# Mutating a minibinder against a DUF2383 domain-containing protein

The binder covers a helical, methionine-rich surface of a DUF2383 domain-containing protein from Clostridia. It is a minibinder of 63 residues with three helices. The structures and binding effects described here all come from prediction, not from measurement.

Target sequence: MENNDTVKLLIECNSGIKMGEDAIKKVLPRTKSRDMREALESTKNTHASLADEAHAELKNAGATTKDPHPIARMMSGMKIRTKMMMNPSDKTVAHLMTDGCDMGIKSIYSYLNEYPKASRASVDIAKRLIASEEYLEAKMRKHL

Starting binder: MKTNKSELVRALIRKLKEMAEINPDNADEAEELIKYIKNKENNDDKDDDEFYKFFRFFFFFFF

Each variant is made from the running best and compared with it. Residues belong to the binder unless marked as the target's.

## N26R + F62L

N26 in helix 2 touches target M78 and hydrogen-bonds to target R81 and T82, while F62 in helix 3 rests against target M75 and K79. What happens when they become arginine and leucine?

The variant ranks far lower, and the model cannot place it reliably. Arginine may be repelled by target R81, and leucine offers less surface than a ring, but the two effects cannot be separated here.

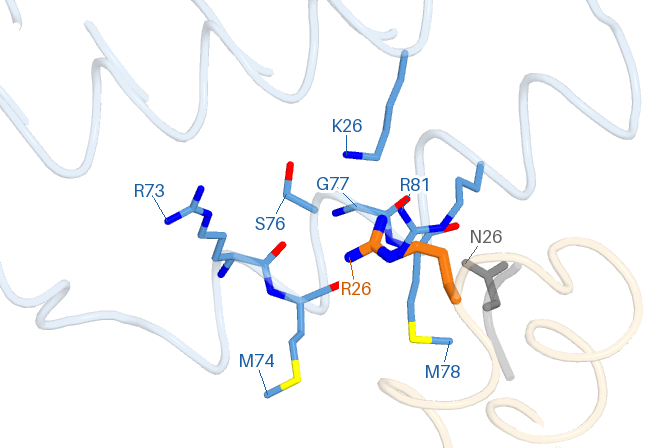
N26R laid onto the earlier pose near target M78 and R81, with the old side chain gray, the new one orange and target residues blue. Each close-up shows one of several predicted models, with close polar atoms joined by dashes; the text counts only contacts that most of the models share.

## F58L + F62V

In helix 3, F58 touches target M75, and F62 touches target M75 and K79. What do smaller hydrophobic side chains do here?

Predicted binding is about the same, so the starting design stays. Both new residues reach target M75. V62 loses target K79, but binder M19 picks it up and L33 gains target M75, which may compensate.

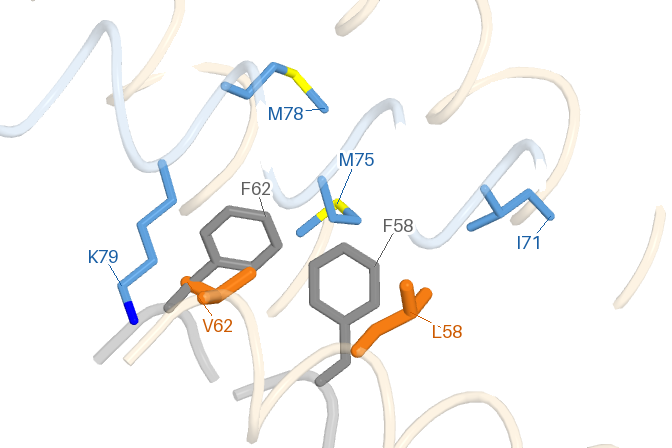
F58L + F62V beside target I71, M75, M78 and K79.

## L16K

L16 in helix 1 lies against target M78. How does lysine fare in its place?

It is computed to be highly unfavorable, and no dependable pose emerges. A charge probably fits poorly against methionine and may also disturb the binder's core.

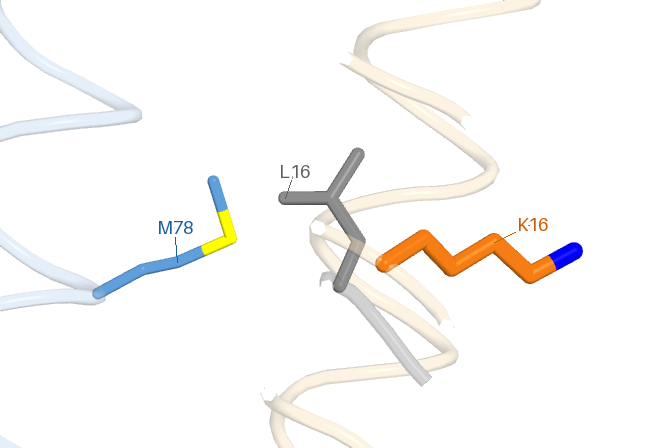
L16K beside target M78.

## F61L

F61 in helix 3 contacts target M75, S76, K79 and M103. What follows from exchanging its ring for leucine?

The modelled interface deteriorates. L61 only grazes target K79 and M103, suggesting that it is too small to span this patch.

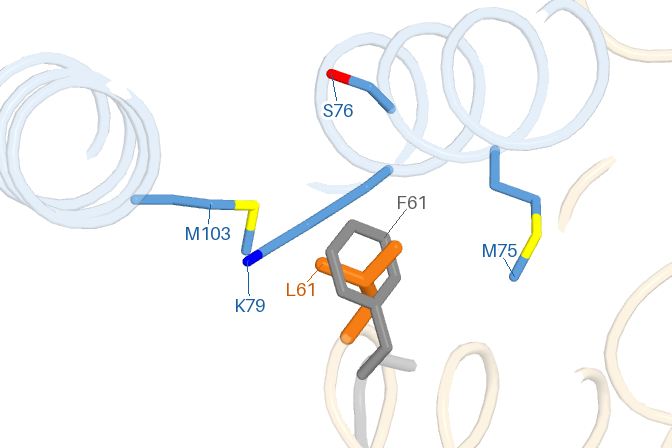
F61L with target M75, S76, K79 and M103.

## E29D + E32K

In helix 2, E29 touches target M74 and M78 and forms a salt bridge with target R81, while E32 touches target M74. What comes of shortening one acid and reversing the other's charge?

Predicted binding is stronger, and this variant becomes the running best. The contacts, salt bridge included, are unchanged and do not explain the gain. K32 might pair with D29 along the helix, but neither mutation is tested alone.

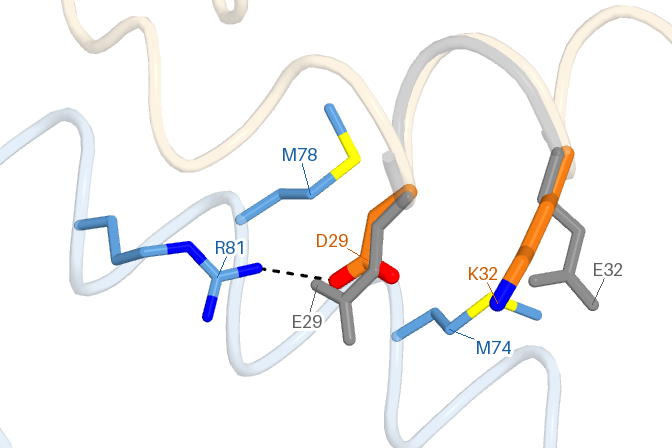
E29D + E32K with target M74, M78 and R81.

## F61Y

F61 now touches target M75, S76 and M103 and makes a backbone hydrogen bond with target K79. Does adding a hydroxyl matter?

The ranking hardly moves, and the mutation is not kept. Y61 lies against target K79 and M103, without the other contacts. Retaining a ring may be why it is tolerated where leucine is not.

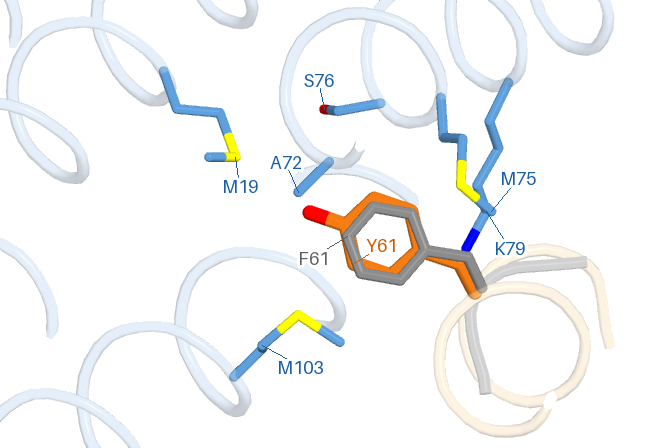
F61Y among target A72, M75, S76, K79 and M103.

## F57L + F61Y

F57 touches target A72, M75 and M103, one helical turn from F61 and its contacts with target M75, S76, K79 and M103. What if leucine at 57 accompanies tyrosine at 61?

The pair is predicted to stabilize the complex, and both are carried forward. L57 meets target I71, A72 and M75, Y61 covers target A72, M75, S76 and M103, and F62 gains target M78. Since F61Y alone is neutral, the gain seems to need F57L, perhaps because leucine leaves room for the tyrosine.

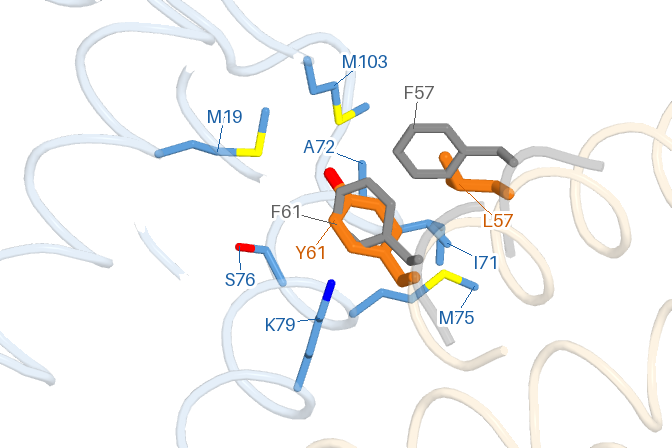
F57L + F61Y with target I71, A72, M75, S76, K79 and M103.

## F62R

F62 now rests against target M75, M78 and K79. How does arginine compare?

The variant ranks lower and is dropped. R62 merely brushes target K83. Although F63 gains target K79, L57 loses target A72 and M75, and Y61 loses target A72. A positive charge probably sits badly among methionines and lysines.

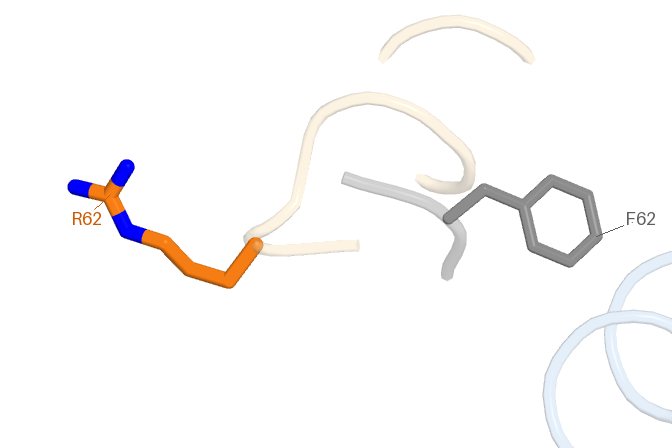
F62R, with the old binder laid onto the new pose and no target residue close enough to draw.

## F60Y

F60 in helix 3 touches target M103. What does tyrosine do there?

The modelled interface improves, giving a new running best. Y60 touches the same methionine and shows no new hydrogen bond to the target, so the contacts leave the gain unexplained.

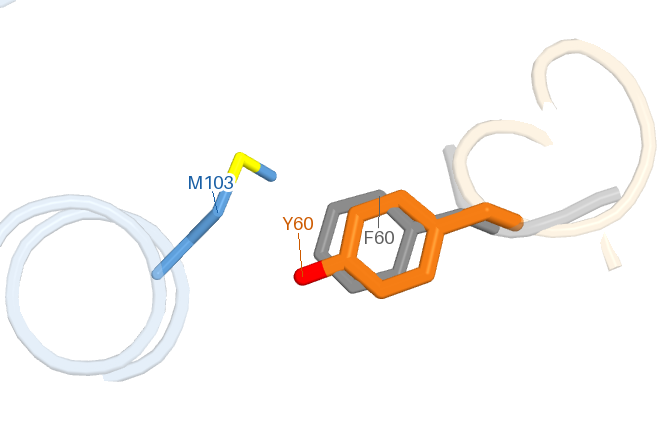
F60Y beside target M103.

## I22S + Y61N

I22 in helix 1 contacts target T82, M85 and M86, and Y61 contacts target A72, M75, S76 and M103. What is the effect of small polar residues at both sites?

Predicted binding is much weaker, and neither is kept. S22 scarcely reaches target M85, and N61 touches only target K79. N23 loses its hold on target R81, although D25 gains a backbone hydrogen bond to that arginine. Lost hydrophobic surface is the likely cause, with each mutation's share unknown.

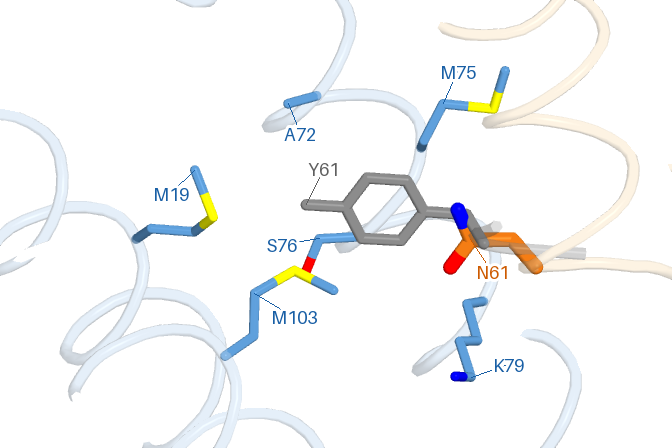
Y61N among target A72, M75, S76, K79 and M103.

## F51M

F51 in helix 3 has no lasting contact with the target. Does methionine there make a difference?

The mutation is computed to be favorable and joins the running best. M51 also stays clear of the target, while A30 now touches target M78. An adjustment within the binder is possible, but the contacts do not establish a cause.

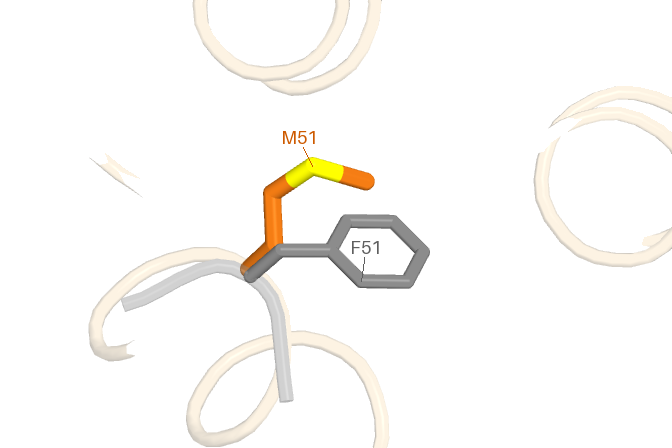
F51M, with no target residue near enough to draw.

## D25R + F58I

D25 in helix 2 grazes target R81, and F58 lies against target M75. How do arginine and isoleucine perform?

They are predicted to destabilize the complex greatly and are discarded. Both keep their old partners, but N26 no longer lies against target R81, A30 loses target M78, and F54 loses target M75. Repulsion between R25 and target R81 could contribute, as could isoleucine's branched shape, given that leucine at 58 is tolerated in an earlier pair.

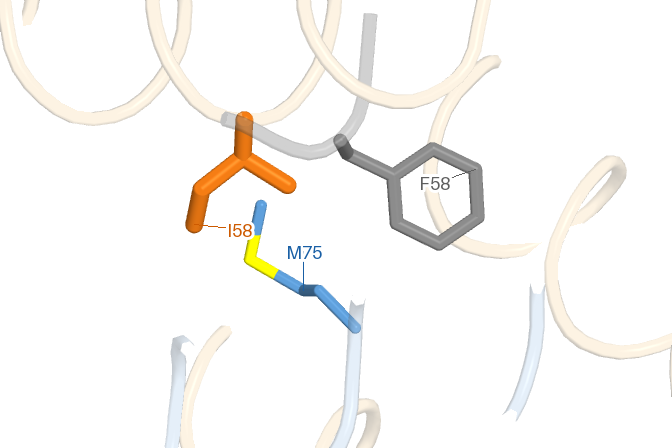
F58I beside target M75.

## E7R

E7 in helix 1 makes no regular contact with the target. What does reversing its charge do?

The variant ranks about level with the running best, which stays. R7 is likewise away from the interface. A30 loses target M78, so that contact appears to count for little.

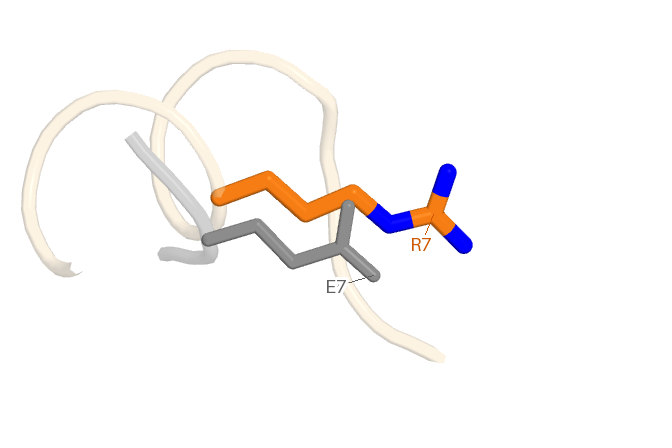
E7R, with no target residue within drawing range.

## F62L

F62 still touches target M75, M78 and K79. What does leucine do without N26R alongside it?

The modelled interface deteriorates sharply, so F62 stays. L62 only skims target M75, and N26 no longer lies against target R81. The ring seems to fill this site better in the present design. It is not a universal requirement, since valine is tolerated alongside F58L in the starting design.

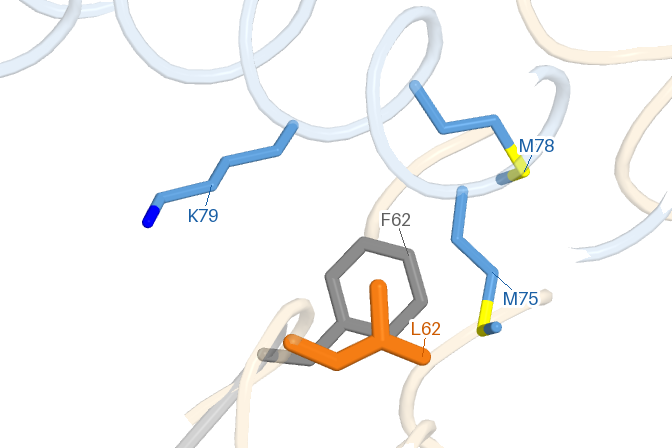
F62L with target M75, M78 and K79.

## F62Y

How does tyrosine serve in place of F62, against the same target M75, M78 and K79?

It ranks far lower and is set aside. Y62 touches target K79 and hydrogen-bonds to its backbone, but leaves both methionines, and N26 again stops resting against target R81. The hydroxyl may draw the ring away from hydrophobic contacts worth more than the new bond.

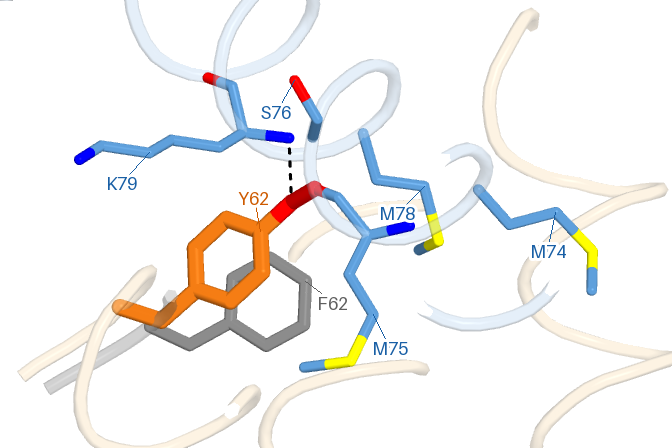
F62Y with target M74, M75, S76, M78 and K79.

## A20G + N39R

Neither A20 in helix 1 nor N39 in helix 2 consistently touches the target. What happens with glycine and arginine in their places?

Predicted binding is far weaker, with no trustworthy pose, and the running best stands. Contacts offer no explanation. Glycine may loosen helix 1, but N39R could also be responsible.

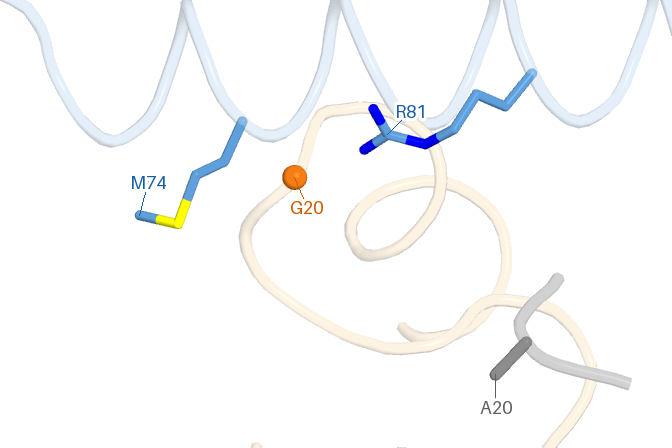
A20G laid onto the earlier pose, with target M74 and R81.

## D48E + Y52D

D48 and Y52 in helix 3 both lack persistent target contacts. What results from glutamate at 48 and aspartate at 52?

Predicted binding is essentially unchanged, and the pair is not adopted. Both positions remain off the interface, and A30 again loses target M78 at no evident cost.

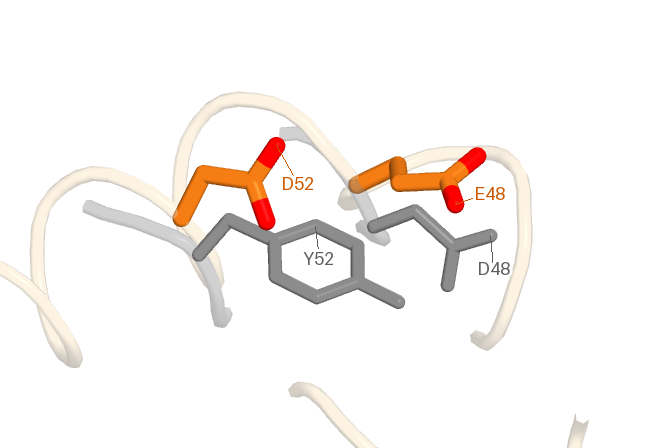
D48E + Y52D, with no target residue close enough to show.

## The resulting design

The overall best carries E29D + E32K + F51M + F57L + F60Y + F61Y. It ranks far higher than the starting design, and its interface is predicted with confidence.

Final binder: MKTNKSELVRALIRKLKEMAEINPDNADDAEKLIKYIKNKENNDDKDDDEMYKFFRLFFYYFF

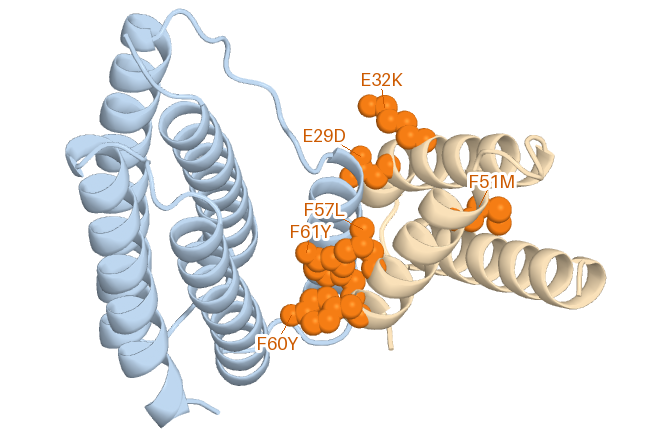
The final complex, with the target pale blue, the binder pale orange and the side chains that differ from the start as orange spheres.

## What this target wants from a binder

The predictions favor broad hydrophobic cover for the target's methionines. L16 and binder M19 meet target M78, I22 covers target T82, M85 and M86, and L33 and Y36 meet target I71. In helix 3, F54, L57, F58, Y61 and F62 surround target M75, while Y60 reaches target M103. The preferred side chains there are a ring at 61, specifically tyrosine paired with leucine at 57, along with tyrosine at 60 and phenylalanine at 62.

The polar contacts center on target R81, which the best model holds through hydrogen bonds from N23 and N26 and a salt bridge from D29. Aspartate at 29 is favored together with lysine at 32, and methionine at 51 helps without touching the target.

The predictions argue against lysine at 16, a smaller side chain at 61, and arginine, leucine or tyrosine at 62. Arginine near target R81, serine at 22, isoleucine at 58 and A20G + N39R also call for caution, though these are only seen in paired mutations.